A nanobody against a bacterial metal-dependent hydrolase

An isoleucine projects from a helix of the target, a bacterial metal-dependent hydrolase, and meets side chains from both CDR2 and CDR3 of the starting nanobody. Around it the helix mixes hydrophobic and basic residues, then leads through a loop into a strand.

The target sequence is: MQEGGAIDLKMRVIRWSVKLKVNPRIVRVYPMRRKWGSCSSAGVITLAMDLADREPEFRDFVIAHELLHLRYPHHSRLFKAIMTMHIPNWRKRDAQR

The starting nanobody is: QLQLVESGGGLVQAGGSMRLSCAASGTFTDGAMGWHRQAPGKQRELVAKIFGDETEYDDSVKGRFTISRDNTKNTVYLQMNSLKVEDTAVYYCAALDFSGDLRLYWGQGTQVTVSS

The predicted pose of the binder on its target:
């Protein structure tokens, strides 16, 4: 993965964090074997390095999904409503993760 | 490392105005900046955030508070108008710094007290 791809992912995180009104503690772009991203209870967001090679809509979905877990750890009705408001059809992509 | 220093807090009467400032020093190059507040016995909550030309506000402050940023000085401002007693809190500057890992930094906080 190229350093330019990691920069793009971090920029997308900043823009989504503004839109979703959340603040991650740390965002890392790192090789991940079986996931595109994760969110720890301590506020650490990890994004797969090869996520930068996926289509823009999928990148946005993964980033928004992990950021929203900073406030809503589970897929509650409110989590789902917020996701749907910002990313229509997100459930189809969630099934593909 | 990044250091955030808030200024401008104090005592103000309800209906009044106050401007907070936060200067970022150290290795900060770019990223999002913002303000949070914590009232006694409550969790710290987002007040306003800015990145580039994009801003977001908590609903309780929309129309009354304005966030702005001087990118040449890495300084963020919060103009607070029509202050209410419920705005009383410690206000913290926050920054998501872009250098290396994207990391969240906090200032030490500044007390804003709104008297009736």
């Amino acid at each position: 993965m190229q350093e330019g791809g990691a920069i793009d992912l971090k920029m997308r995180v900043i823009r989504w964090s503004v839109k979703l009104k959340v603040n991650p503690r740390i965002v890392r772009v790192y090789p991940m074997r079986r996931k595109w991203g994760s969110c720890s209870s301590a506020g650490v967001i990890t994004l797969a390095m090869d996520l930068a090679d996926r289509e823009p809509e999928f990148r946005d979905f993964v980033i928004a999904h992990e950021l929203l877990h900073l406030r809503y750890p589970h897929h509650s009705r409110l989590f789902k409503a917020i996701m749907t408001m910002h990313i229509p059809n997100w459930r189809k992509r969630d099934a593909q993760r | 490392q990044l250091q955030l220093v808030e200024s401008g807090g104090g005592l103000v009467q309800a209906g009044g105005s106050m401007r907070l400032s936060c200067a970022a020093s150290g290795t900060f190059t770019d990223g999002a900046m913002g303000w949070h507040r914590q009232a006694p016995g409550k969790q710290r909550e987002l007040v306003a955030k800015i990145f580039g030309d994009e801003t977001e506000y908590d609903d309780s402050v929309k129309g009354r508070f304005t966030i702005s940023r001087d990118n040449t000085k890495n300084t963020v401002y919060l103009q607070m108008n029509s202050l209410k007693v419920e705005d009383t809190a410690v206000y913290y500057c926050a920054a998501l710094d872009f250098s290396g890992d994207l990391r969240l930094y906090w200032g030490q906080g500044t007390q804003v007290t709104v008297s009736s």

All structures and outcomes here are computed from models of the interface, not measured. Numbering is sequential along each chain and follows no antibody scheme. Residues named from I7 to R28 are the target's, and those from position 32 upward are the binder's. Each step modifies the incumbent, the best design so far.

Step 1 is E56Q in CDR2, where the glutamate lies against target V18, K19 and K21. Predicted binding is essentially unchanged, and the starting design stays. Glutamine still touches V18 and K21, which suggests that the charge is dispensable.

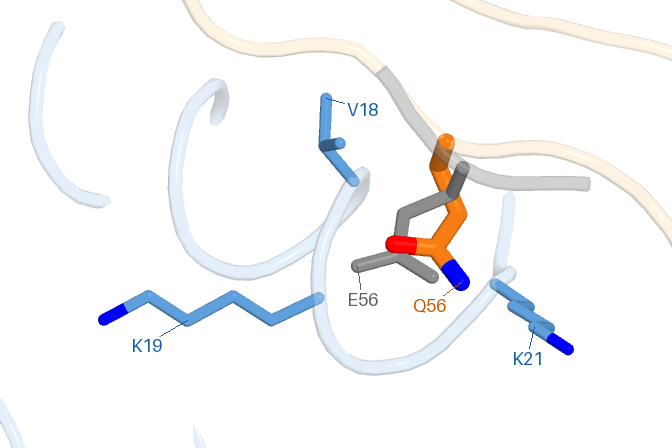
E56Q is shown with the old side chain gray, the new one orange, and target V18, K19 and K21 blue. Each close-up shows one of several predicted models, with close polar atoms joined by dashes; the text goes by what most predictions agree on, which may be fewer bonds.

Step 2 makes R103Q/L104Y in CDR3. R103 rests on target I26, while L104 touches N23 and R25 and pairs its backbone with that of R25. The variant ranks worse and is dropped. Its placement is uncertain, so contacts cannot explain the loss.

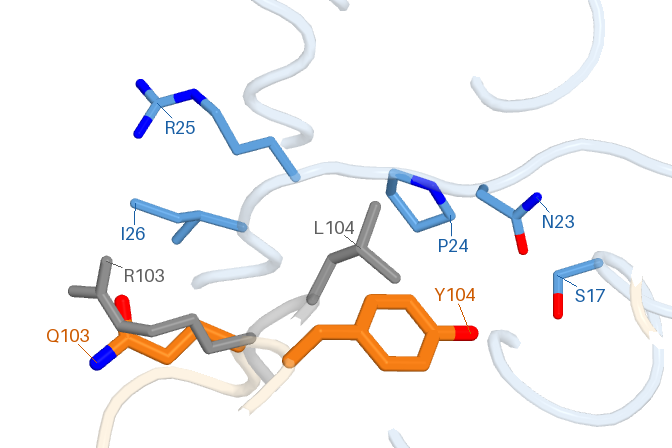
R103Q and L104Y are shown near target N23, P24, R25 and I26.

Step 3, F51Y/L104I, changes the same leucine along with a CDR2 phenylalanine that covers target M11, I14 and R15. Predicted binding is greatly reduced. No reliable pose emerges; burying a hydroxyl at 51 or moving the branch point at 104 could each be costly.

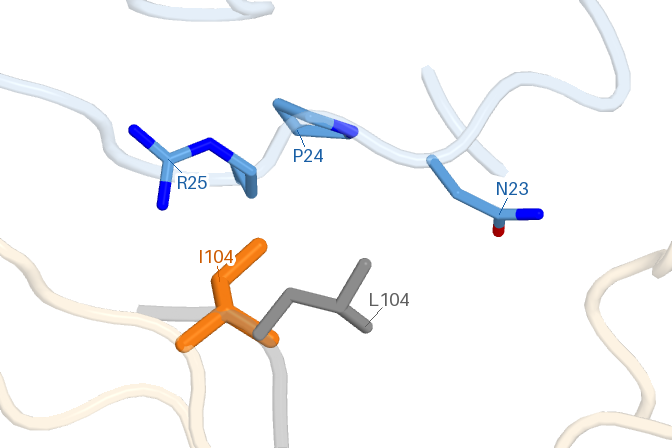
L104I is shown beside target N23, P24 and R25.

Step 4 is F98L in CDR3, where the ring spans I7, K10, M11 and I14 of the target. It ranks far better and becomes the incumbent. Leucine gives up I7 and keeps the rest, so a smaller, more flexible side chain probably fits the helix more comfortably.

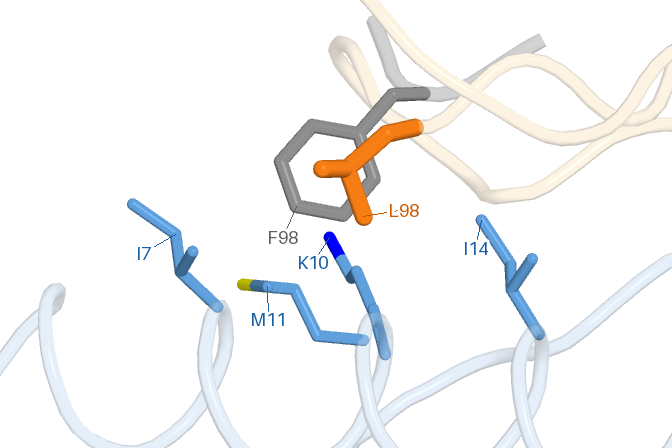
F98L is shown with target I7, K10, M11 and I14.

Step 5 brings R103K/L104I. R103 touches target I26 near the like-charged R28, and L104 lies along N23 and R25. The pair ranks worse. Both new residues only graze the target, and the backbone bond to R25 disappears, suggesting that even conservative replacements can loosen the strand pairing.

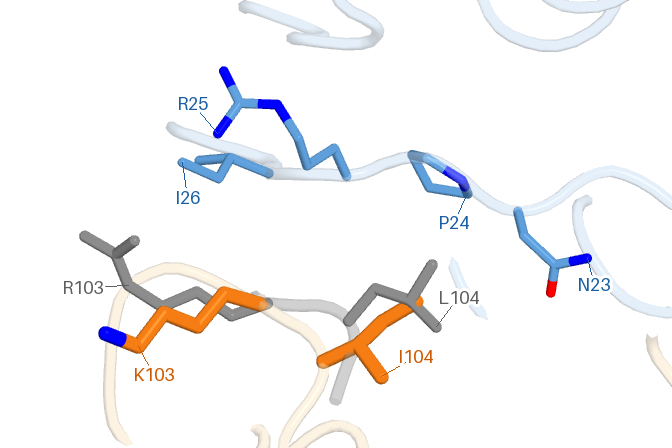
R103K and L104I are shown along target N23 to I26.

Step 6, F51W, enlarges a ring that now contacts target I14 and R15. Predicted binding is sharply reduced. Tryptophan reaches M11 and I14 but leaves R15, perhaps because the indole is too large to sit as phenylalanine does.

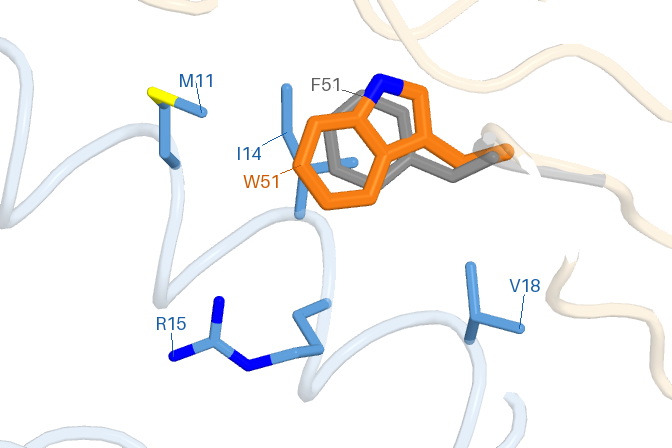
F51W is shown with target M11, I14, R15 and V18.

Step 7 is A32V/E56D. A32 in CDR1 just brushes target I14, while E56 touches V18 and now forms a salt bridge with K21. The design ranks far worse and cannot be placed with confidence. Crowding by valine and the shorter reach of aspartate are both possible causes.

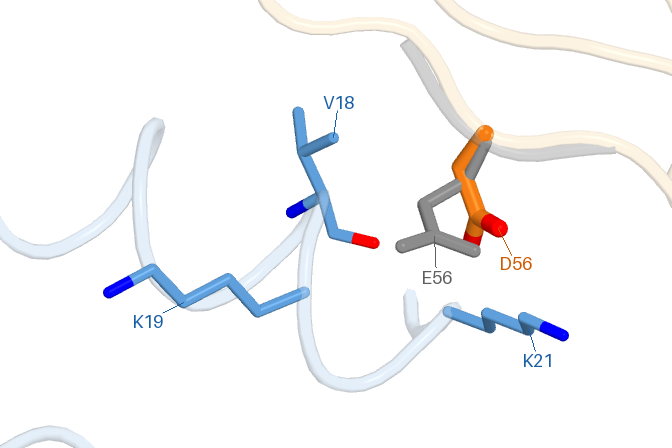
E56D is overlaid on the earlier pose, near target V18, K19 and K21.

Step 8, K49S, replaces a CDR2 lysine that lies against target S17 and V18 and hydrogen-bonds to S17, N23 and the backbone of V22. Predicted binding is greatly reduced, with no dependable pose. Serine is presumably too short to reach these partners where the helix turns into the loop.

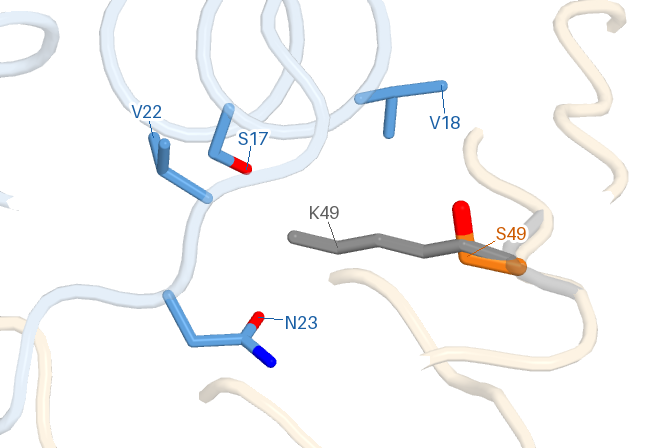
K49S is overlaid on the earlier pose, with target S17, V18, V22 and N23.

Step 9 makes A32S/E54D, changing the alanine near target I14 and a CDR2 glutamate salt-bridged to R15. It ranks better, and both replacements are carried forward. S32 lightly touches I14 and V18, while D54 loses the bridge and only skims R15 and V18. These contacts do not explain the gain.

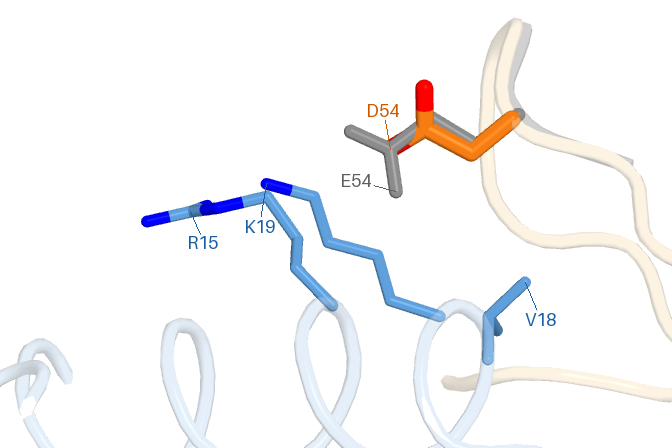
E54D is shown near target R15, V18 and K19.

Step 10 is L102P/R103Y. L102 nestles among target V13, I14 and V27 and pairs with the V27 backbone, while R103 lies on I26. The variant ranks far worse, and its pose is unresolved. Proline lacks an amide hydrogen and may break the pairing, although tyrosine could also contribute.

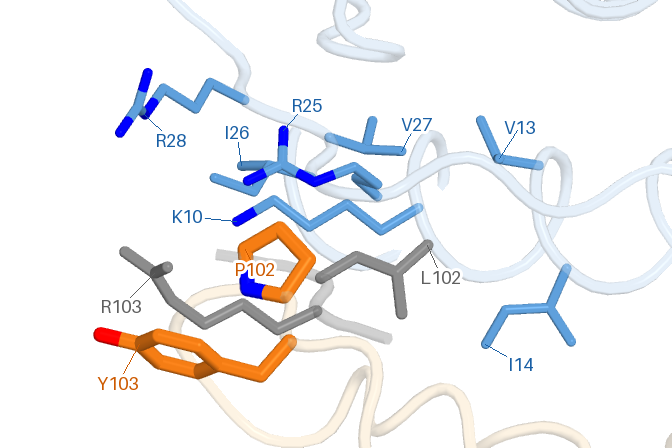
L102P and R103Y are overlaid on the earlier pose, near target V13, I14, I26 and V27.

Step 11, D54E, lengthens the aspartate that skims target R15 and V18. Predicted binding is about the same, so D54 stays. The salt bridge to R15 returns without evident benefit, which points to S32 as the likelier source of the gain in step 9.

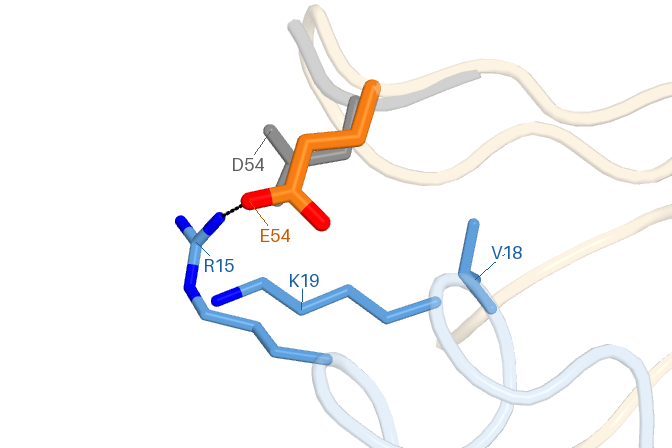
D54E is shown with target R15, V18 and K19.

Step 12 is L104E, at a leucine that now lies across target N23, P24 and R25. It ranks far worse. Glutamate keeps those contacts and the backbone pairing and adds a hydrogen bond to N23, while binder F51 loses M11. The cost of taking a carboxylate out of water probably outweighs the new bond.

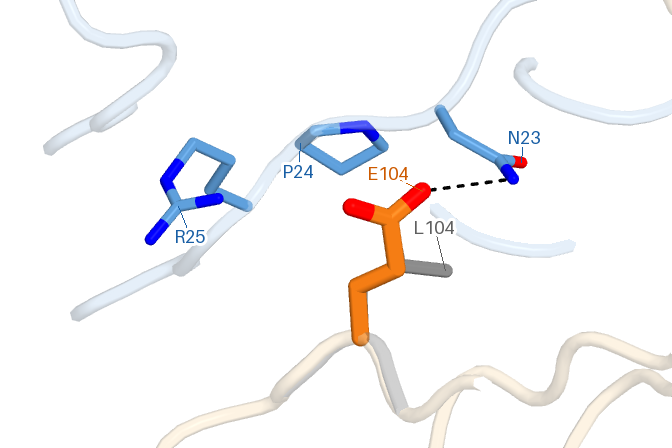
L104E is shown against target N23, P24 and R25.

Step 13 combines E56R/L96R/D101N. E56 and D101 form salt bridges with target K21 and R28 respectively, and L96 in CDR3 touches I14 and P24. Predicted binding is greatly reduced, and no trustworthy pose results. Added positive charge plausibly suits this basic site poorly, but no single replacement can be blamed.

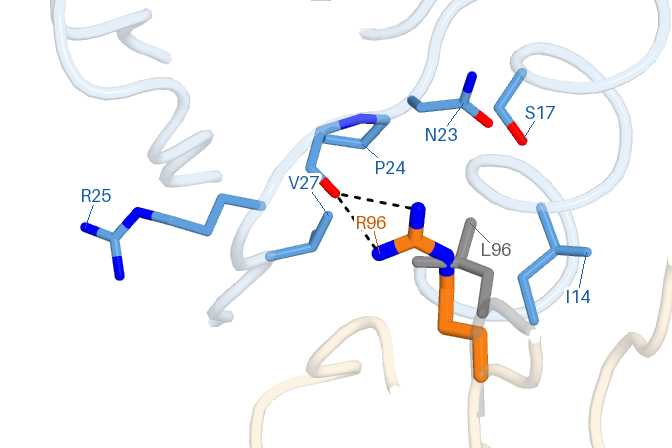
L96R is shown among target I14, S17, N23, P24, R25 and V27.

Step 14 makes G52E/T55I/E56A in CDR2. G52 has no consistent contact, T55 grazes target V18, and E56 touches V18 and bridges to K21. Predicted binding is improved, and this design becomes the incumbent. E52 and the neighbouring D54 now both form salt bridges with R15, and D54 also settles against V18. I55 remains peripheral, and A56 still touches V18 and K21. Gathering acids around R15 may be what helps, though the replacements are not tested separately.

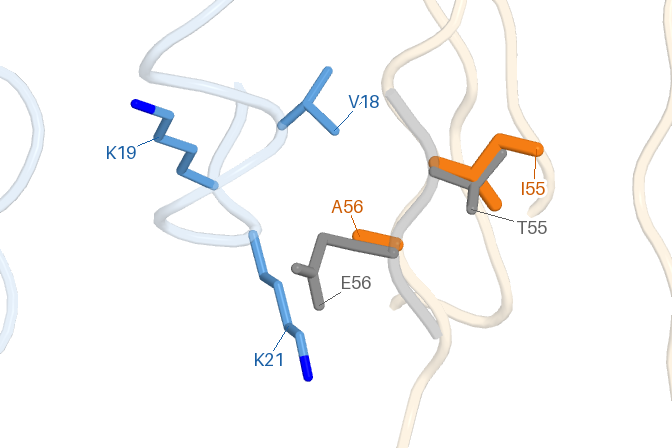
T55I and E56A are shown near target V18, K19 and K21.

Step 15 applies D54E in this new setting, where the aspartate already engages target R15 and V18. The variant ranks level with the incumbent and is not kept. Glutamate retains both partners and reaches K19, and binder D53 also bridges to R15, so further contacts here seem to add little.

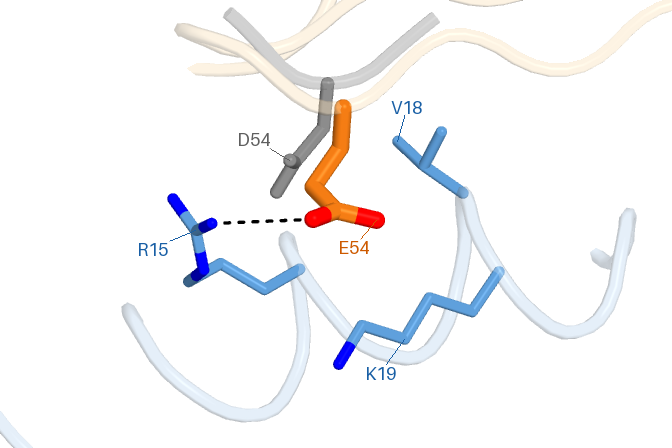
D54E is shown beside target R15, V18 and K19.

Step 16 is S32R/F51N/L96H. S32 brushes target I14, F51 covers M11, I14 and R15, and L96 rests on P24. The result ranks far worse and has no well-defined pose. Losing hydrophobic cover and introducing a bulky cation near the basic helix are both plausible causes.

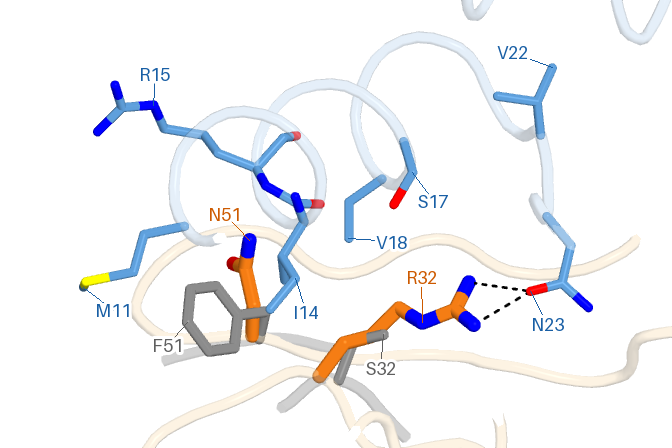
S32R and F51N are shown with target residues including M11, I14, R15 and V18.

Step 17 makes L98Y/D101N/L104F. L98 contacts target K10, M11 and I14, D101 bridges to R28, and L104 spans N23 to R25. Predicted binding is reduced. Y98 reaches I7 but leaves I14, N101 touches R28 without a salt bridge, and F104 loses P24. Binder K49 also loses its bond to S17, and any of these changes may matter.

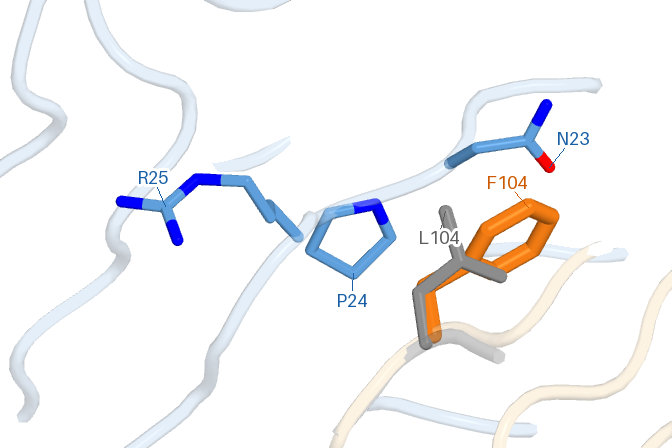
L104F is shown with target N23, P24 and R25.

Step 18, A56W, replaces the alanine lying against target V18 and K21. It ranks far worse. Tryptophan keeps only K21, and the backbone of binder Y57 loses its hydrogen bond to that lysine. Contacts from K49 to S17 and from L104 to P24 also loosen, as though the large ring displaces the nanobody.

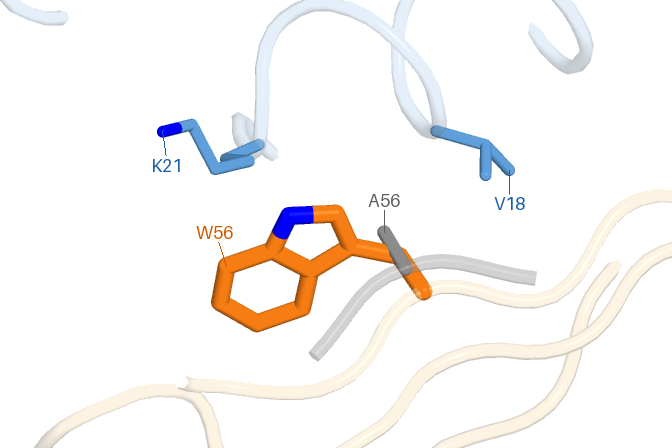
A56W is shown beside target V18 and K21.

Step 19 is L102I, at the leucine among target V13, I14 and V27. Predicted binding is effectively unchanged, and the incumbent stands. Isoleucine preserves those contacts and the V27 backbone pairing while also touching K10, so this spot appears to accept either isomer.

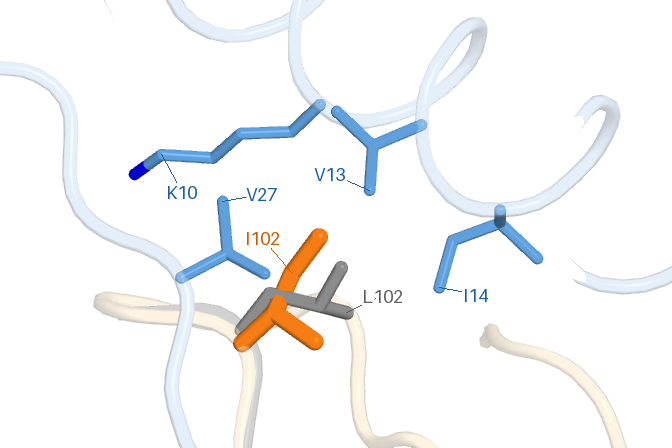
L102I is shown with target K10, V13, I14 and V27.

The best design overall is that of step 14, which carries A32S/G52E/E54D/T55I/E56A/F98L. It ranks far better than the start, and its interface is predicted with confidence.

Its sequence is: QLQLVESGGGLVQAGGSMRLSCAASGTFTDGSMGWHRQAPGKQRELVAKIFEDDIAYDDSVKGRFTISRDNTKNTVYLQMNSLKVEDTAVYYCAALDLSGDLRLYWGQGTQVTVSS

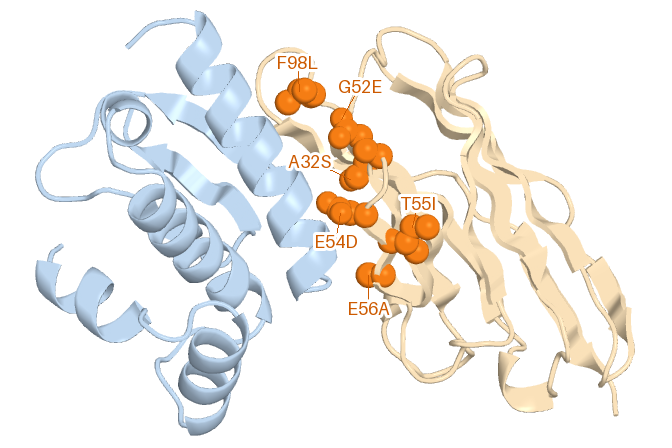
The final complex is shown with the target pale blue, the binder pale orange, and side chains that differ from the start as orange spheres.

The predictions favor a binder that covers the target helix around I14 with closely fitting hydrophobic side chains: phenylalanine at 51, leucine at 98, and leucine or isoleucine at 102. They favor keeping the CDR3 backbone paired with target R25 and V27, with leucine at 104, and keeping K49 to bond with S17, V22 and N23. Position 56 needs no charge and accommodates alanine or glutamine. Less directly, since the evidence comes from combined replacements, they support serine at 32, leucine at 96, and acids facing target R15 and R28. They disfavor tryptophan at 51 or 56, an aromatic ring at 98, glutamate at 104 and a short side chain at 49, and probably also proline in the paired strand and extra positive charge against this basic surface.